# Design review: a minibinder for a Pseudoxanthomonas response regulator

The target is a response regulator receiver domain-containing protein from Pseudoxanthomonas sp. 3HH-4.

Target sequence: MMAAKTFDGAVLEDPMLRADYGIVLIEDDQGLREALERVLRSSGYDVVALGSGEELQLLLGNTGFPSSCRCVICDVRLPGIGGFELRRRAAELAPLPPWIYISAFDDVTTRRQVEREGADFLQKPFPGKTLLALVASHSPPGRT

Starting binder: MSEKLKKVKEKIEKSKLYPYIEIIDEVNYYILLKYRGDEAYIYKSGDKVVFGIDEDSELYKELQ

Here is the predicted structure of the unmutated complex.
Amino acid sequence: MMAAKTFDGAVLEDPMLRADYGIVLIEDDQGLREALERVLRSSGYDVVALGSGEELQLLLGNTGFPSSCRCVICDVRLPGIGGFELRRRAAELAPLPPWIYISAFDDVTTRRQVEREGADFLQKPFPGKTLLALVASHSPPGRT
Amino acid sequence: MSEKLKKVKEKIEKSKLYPYIEIIDEVNYYILLKYRGDEAYIYKSGDKVVFGIDEDSELYKELQ
Repeated sequence: MMAAKTFDGAVLEDPMLRADYGIVLIEDDQGLREALERVLRSSGYDVVALGSGEELQLLLGNTGFPSSCRCVICDVRLPGIGGFELRRRAAELAPLPPWIYISAFDDVTTRRQVEREGADFLQKPFPGKTLLALVASHSPPGRT
Repeated sequence: MSEKLKKVKEKIEKSKLYPYIEIIDEVNYYILLKYRGDEAYIYKSGDKVVFGIDEDSELYKELQ
């Protein structure tokens, strides 16, 4: 039985039990994951950074994304559950926040799939300012 | 900080561009900085160093 019922939706000491966050980042490369997390946090975003699609499934449980979640930044190529499959599974659970794919590869097949989903795409490597501009374009809940 | 990132940091510190750079954070796997106000990062991926820097910038070209 999950302990989530015993707190008011704040899990500040365990990122895998958090019920409230602004951005989810899924990236298996530790260097990139930590760099992007720091870029986002330095701009004031509340980030949950994950190393795998399996960790996202654990984070979401059976309830999906909180309303505070402004967007998901997701590597297309992940070991295990790939980025496109991960989004499909998340969509079966609940409505999705805006989705930004990141990928080292810029082939036609990848571009077409991203377009079909109406998602955003950044080819790695990308400047920090480019990511921040894209994230900011997805207006967070509660901003006026 | 890894030896590869240390070498990149030394190159930054010796660069004519250094007056326009503010180092925000540096740890074993990445350097976060601002260059002329724009956020940029440099990270270690396996044995490679990768530059999250505008490829048209003078800084990107100097670090190549």

All structures and binding effects here are computed, and only experiments could confirm them.

## The third and fourth strands

The first variant is Y41V. The binder's Tyr41, on its third strand, lies against target Leu32, Ala35, Leu36, Val39 and Gly128 and hydrogen-bonds to the backbone of Phe126. Predicted affinity falls sharply. No reliable bound arrangement emerges, probably because valine can neither fill this hydrophobic site nor make the bond.

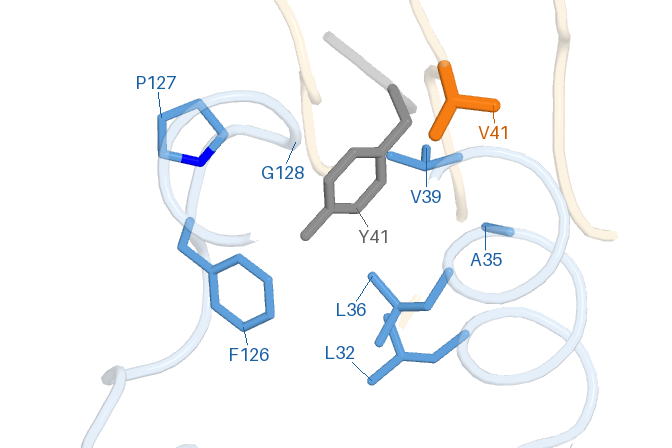
Y41V near target Leu32, Ala35, Leu36, Val39 and Phe126, with the old side chain gray, the new one orange and target residues blue. These views use one predicted model apiece and draw its polar contacts as dashes; some don't hold up in repeat predictions, and the text doesn't count them.

E39M changes a glutamate on the same strand that hydrogen-bonds to target Ser42, contacts Leu132 and pairs its backbone with Gly128 and Lys129. Predicted binding is improved, making this the current lead. Methionine gives up the Ser42 bond, keeps the backbone pairing and contacts Val39, Gly128 and Leu132. A nonpolar chain likely suits these neighbors better than a charge.

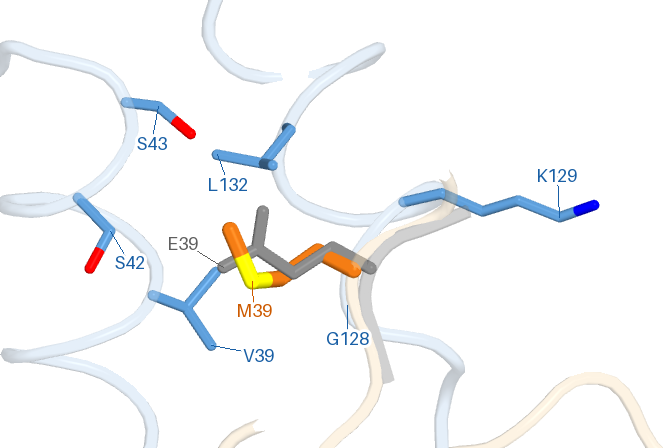
E39M with target Val39, Ser42, Gly128, Lys129 and Leu132.

G52M adds a side chain on the fourth strand, where glycine only grazes target Phe126, Pro127 and Gly128. The result is a large predicted loss. Methionine reaches Pro125 and Phe126, but binder Tyr41 loses its hydrogen bond, suggesting that the bulk disturbs a close fit.

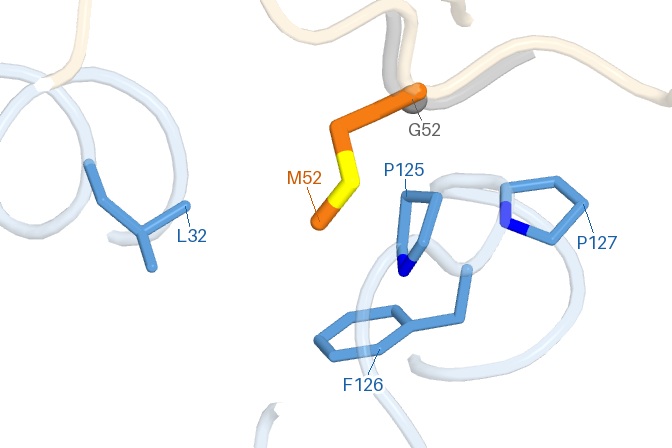
G52M with target Pro125, Phe126 and Pro127.

Y41M replaces the tyrosine that spans the target's hydrophobic site and bonds to Phe126. It is predicted to bind worse. Methionine touches Ala35, Leu36 and Phe126 but loses Leu32, Val39, Gly128 and the hydrogen bond. As with valine, hydrophobicity alone seems insufficient.

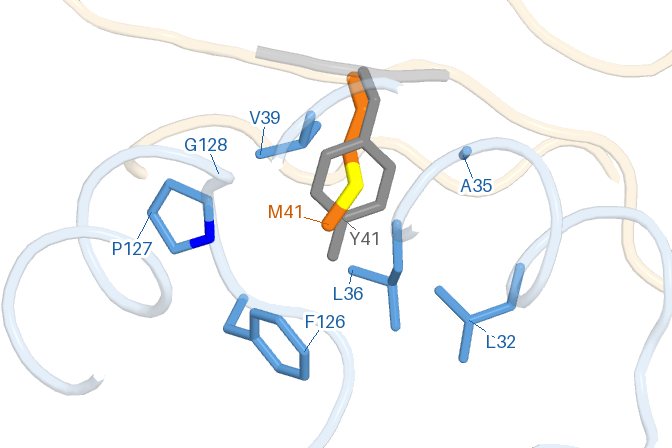
Y41M with target Leu32, Ala35, Leu36, Val39 and Phe126.

## The side facing target Gln30 to Ser42

Y30F and L32A come together on the second strand. Binder Tyr30 rests on target Glu34, Ala35 and Arg38, and binder Leu32 on Arg38 and Val39. Predicted affinity rises, and both mutations join the lead. Phenylalanine keeps the same partners, alanine retains only Arg38, and the backbone bond to target Gly128 moves from binder Met39 to Gly52. The binder may be settling differently, though this variant cannot separate the mutations.

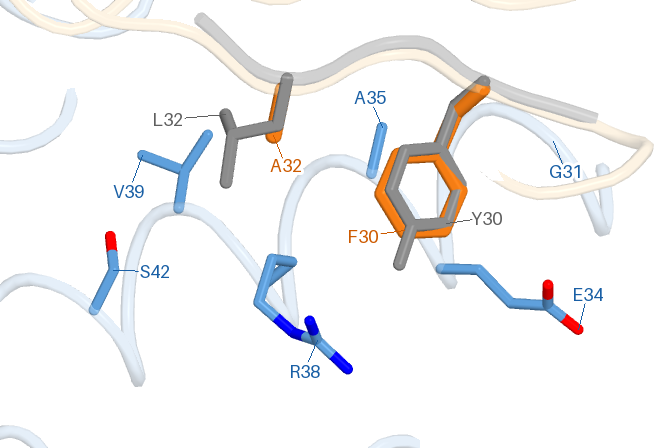
Y30F and L32A with target Glu34, Ala35, Arg38 and Val39.

I24F, on the first strand, is paired with A32S. Both old residues contact target Arg38. Predicted binding is greatly reduced. Both replacements only brush the arginine, so weaker packing there is a plausible cause, and either mutation could be responsible.

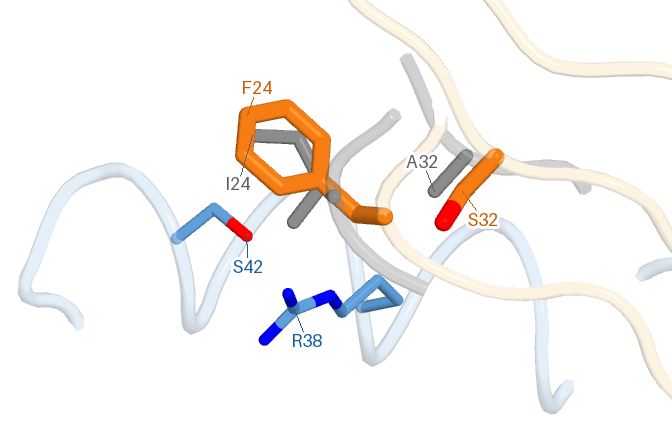
I24F and A32S with target Arg38 and Ser42.

Y29L alters a binder loop residue that leans on target Gln30. This brings a predicted gain and becomes the current lead. Leucine contacts both Gln30 and Gly31, while binder Ala32 loses its contact with Arg38. The smaller side chain may nestle closer to the helix where glycine leaves its surface open.

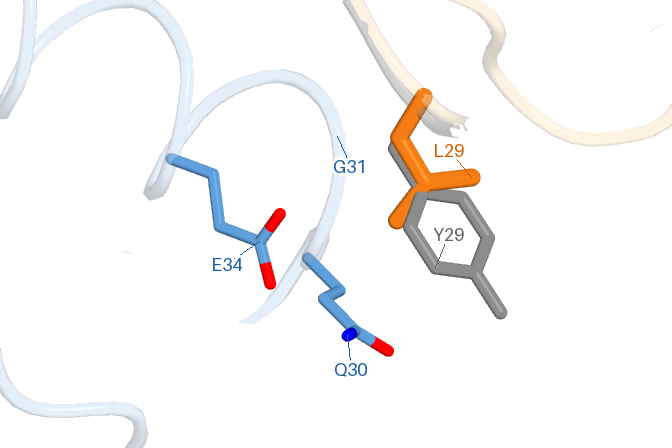
Y29L with target Gln30, Gly31 and Glu34.

I24W enlarges a binder residue that now only skims target Arg38 and Ser42. Predicted affinity falls. Tryptophan contacts both and gains a backbone hydrogen bond to Arg38, but the backbone bonds from binder Met39 to target Lys129 and from binder Gly52 to target Gly128 disappear. The local gain appears to cost pairing elsewhere.

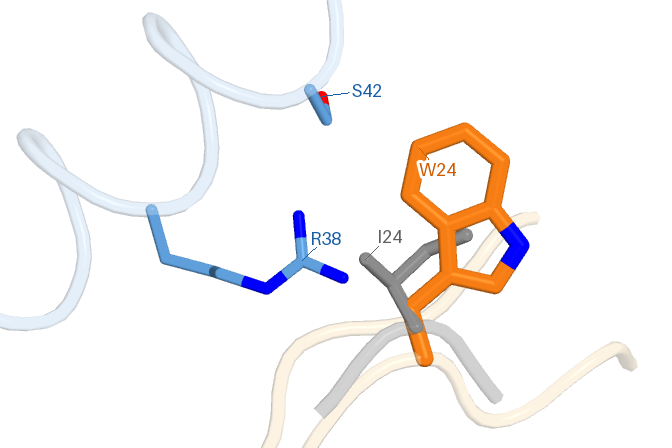
I24W with target Arg38 and Ser42.

## Beside target Pro125 and Gly31

V50I and G52N change the fourth strand, where valine contacts target Pro125 and glycine bonds to the Gly128 backbone. The pair is predicted to bind much worse. Isoleucine keeps Pro125, while asparagine touches Pro125 and Phe126 and bonds to the latter's backbone. The Gly128 bond returns to binder Met39. Crowding at position 52 would fit the G52M result, although V50I may contribute.

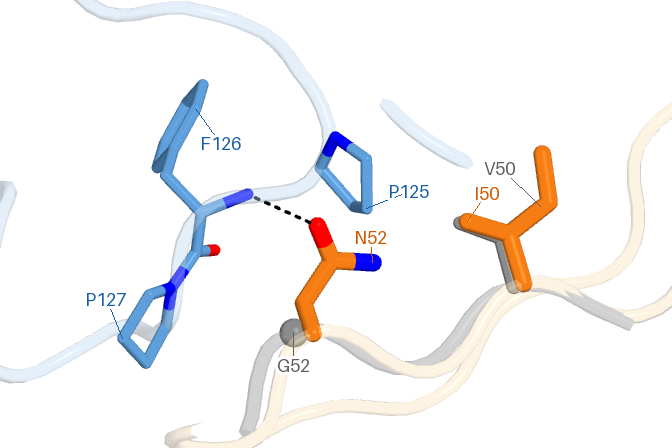
V50I and G52N with target Pro125, Phe126 and Pro127.

Y43A removes a third-strand ring that covers target Gly31 and Leu32. Predicted binding is essentially unchanged, and the lead keeps tyrosine. Alanine makes only glancing contact with those residues and Ala35, so the ring seems to add little.

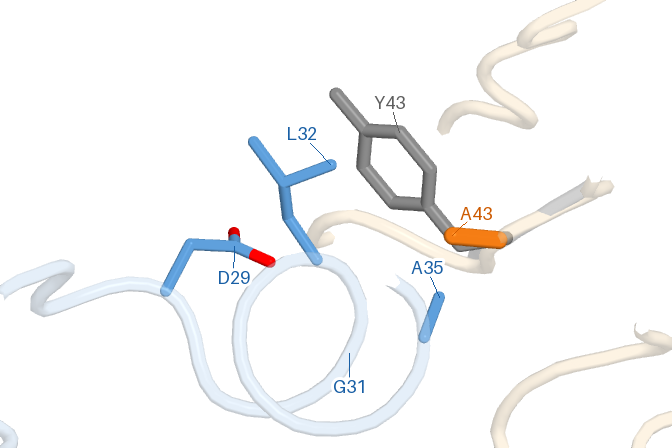
Y43A with target Gly31, Leu32 and Ala35.

Y43M puts a flexible chain in place of that ring over target Gly31 and Leu32. This gives a predicted loss. Methionine keeps both contacts and adds Ala35, and binder Ile24 gains a backbone bond to Arg38. These contacts do not explain the decline.

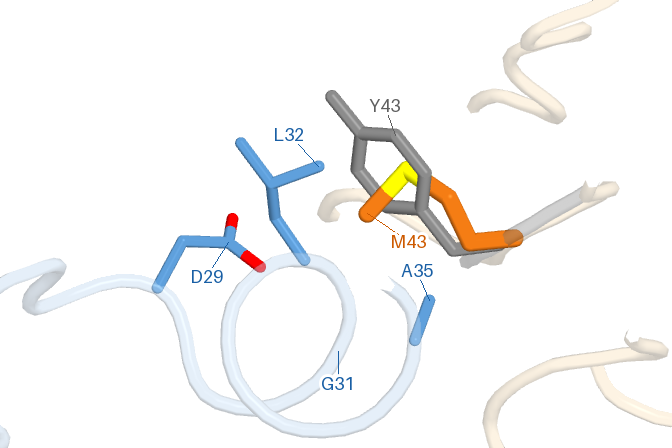
Y43M with target Gly31, Leu32 and Ala35.

V50A shortens the binder side chain resting on target Pro125. Predicted affinity holds steady, and valine stays. Alanine still reaches the proline, so a small group apparently suffices.

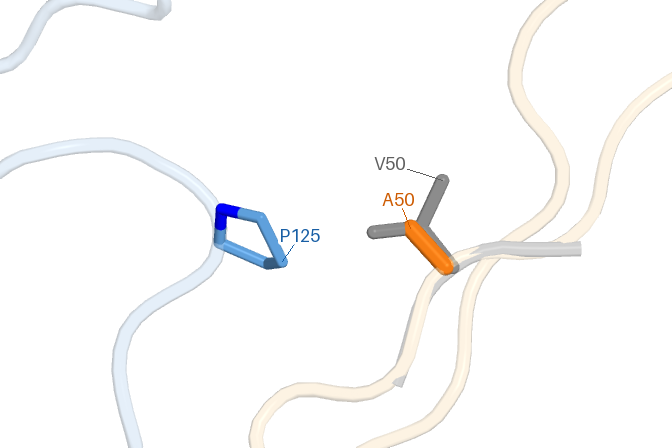
V50A with target Pro125.

F51Y adds a hydroxyl to a fourth-strand residue with only marginal contact to target Pro125. Predicted binding is about the same, and the mutation is not kept. Tyrosine is equally remote, which probably explains the indifference.

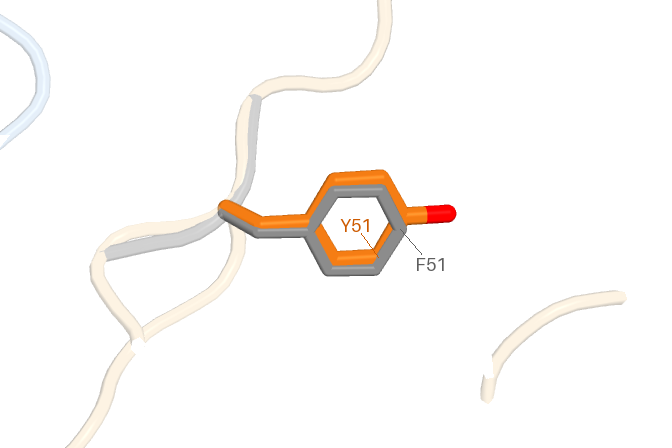
F51Y, with no target residue close enough to draw.

K44A removes a third-strand charge on the fringe of target Asp29 and Gly31. Predicted binding is again unchanged, leaving the lead as it is. Alanine remains peripheral, and binder Met39 picks up contact with Gly128. The lysine seems to contribute little despite the nearby aspartate.

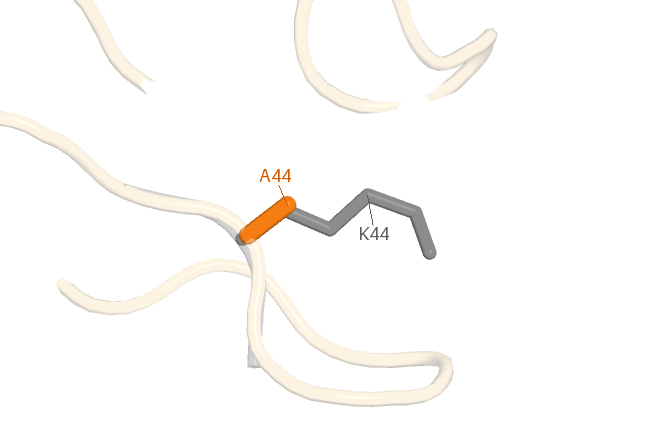
K44A, with no target residue close enough to draw.

## The binder's loops and adjoining strands

L29Y and D54W alter two loops. Binder Leu29 contacts target Gln30 and Gly31, and binder Asp54 forms a salt bridge with target Lys129. Predicted affinity falls steeply. Tyrosine loses Gly31, tryptophan trades the salt bridge for contact with Pro127 and Lys129, and the Gly128 backbone bond shifts from binder Gly52 to Met39. Because L29Y undoes an earlier predicted gain, the lost charge pair cannot take all the blame.

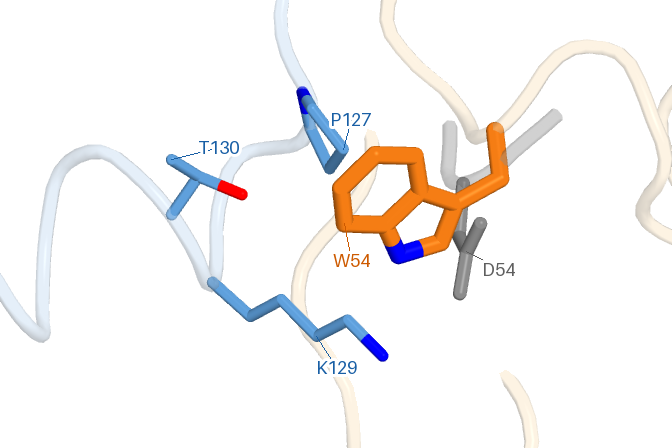
D54W with target Pro127, Lys129 and Thr130.

F30Y restores the hydroxyl on the binder ring lying against target Glu34, Ala35 and Arg38. Predicted binding is effectively unchanged, and phenylalanine stays. The contacts are the same, which hints that L32A drove the earlier paired gain, although the lead has since changed at position 29.

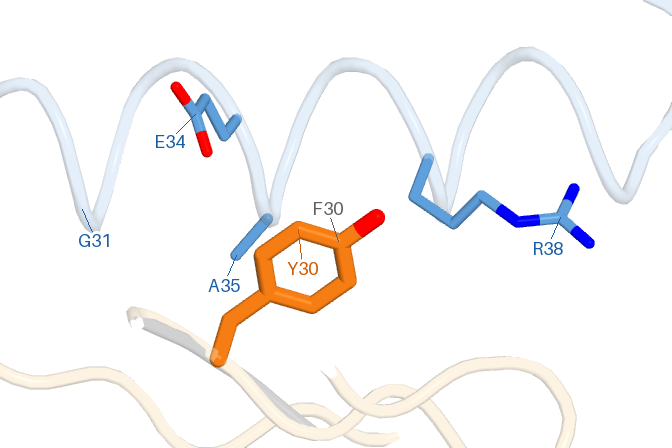
F30Y with target Glu34, Ala35 and Arg38.

G52T places a branched side chain where the binder's glycine bonds to the target Gly128 backbone. A large predicted loss follows. Threonine only grazes Pro125 through Gly128, the backbone bond passes to binder Met39, and binder Asp54 loses its salt bridge to Lys129. Even a modest side chain seems too much here.

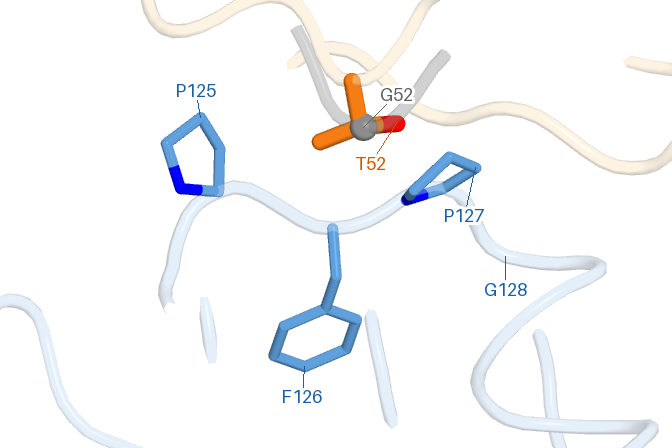
G52T with target Pro125, Phe126, Pro127 and Gly128.

Y43L substitutes a branched aliphatic chain for the binder ring over target Gly31 and Leu32. It is predicted to bind far worse. Leucine touches the same residues, so the contacts offer no explanation. Perhaps a flat ring or a methyl group fits this spot, while leucine and methionine sit awkwardly.

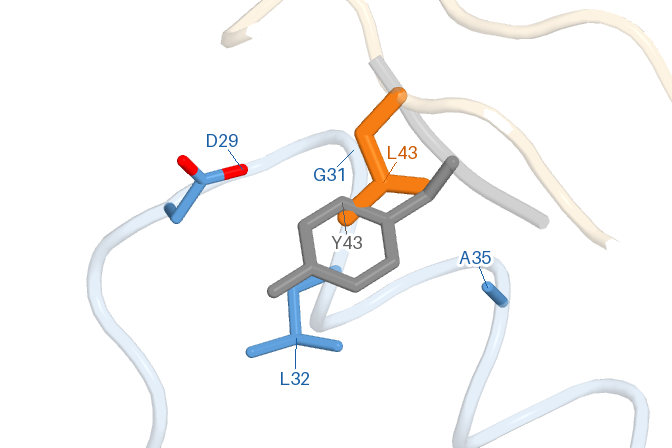
Y43L with target Gly31, Leu32 and Ala35.

## The resulting interface

The best design carries Y29L, Y30F, L32A and E39M. It is predicted to bind far better than the starting binder, with a confidently modelled interface.

Final binder: MSEKLKKVKEKIEKSKLYPYIEIIDEVNLFIALKYRGDMAYIYKSGDKVVFGIDEDSELYKELQ

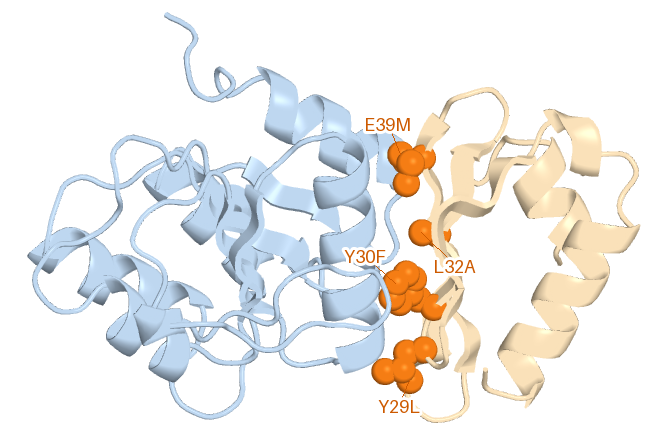
The final complex, with the target pale blue, the binder pale orange and side chains that differ from the start as orange spheres.

The predictions favor a binder anchored by Tyr41, whose ring fills the target's hydrophobic site and whose hydroxyl can reach the Phe126 backbone. Beside it, they favor nonpolar Met39 against target Val39 and Leu132, and glycine at 52, where the binder backbone meets target Gly128. Along the target helix, they prefer leucine at binder position 29, accept phenylalanine or tyrosine at 30, and appear to prefer alanine at 32.

The modelled interface also retains salt bridges from binder Asp25 to target Arg38 and from binder Asp38 and Asp54 to target Lys129, plus a hydrogen bond from binder Ser45 to target Asp29. None of these positions is tested alone. Binder positions 44, 50 and 51 tolerate the single mutations tried, and 43 accepts tyrosine or alanine.

The predictions argue against replacing Tyr41 with an aliphatic residue, adding a side chain at 52, placing a large aromatic at 24, or using leucine or methionine at 43. Extra local contacts are a poor trade in these models when they cost hydrogen bonds to the target's Phe126 to Lys129 backbone.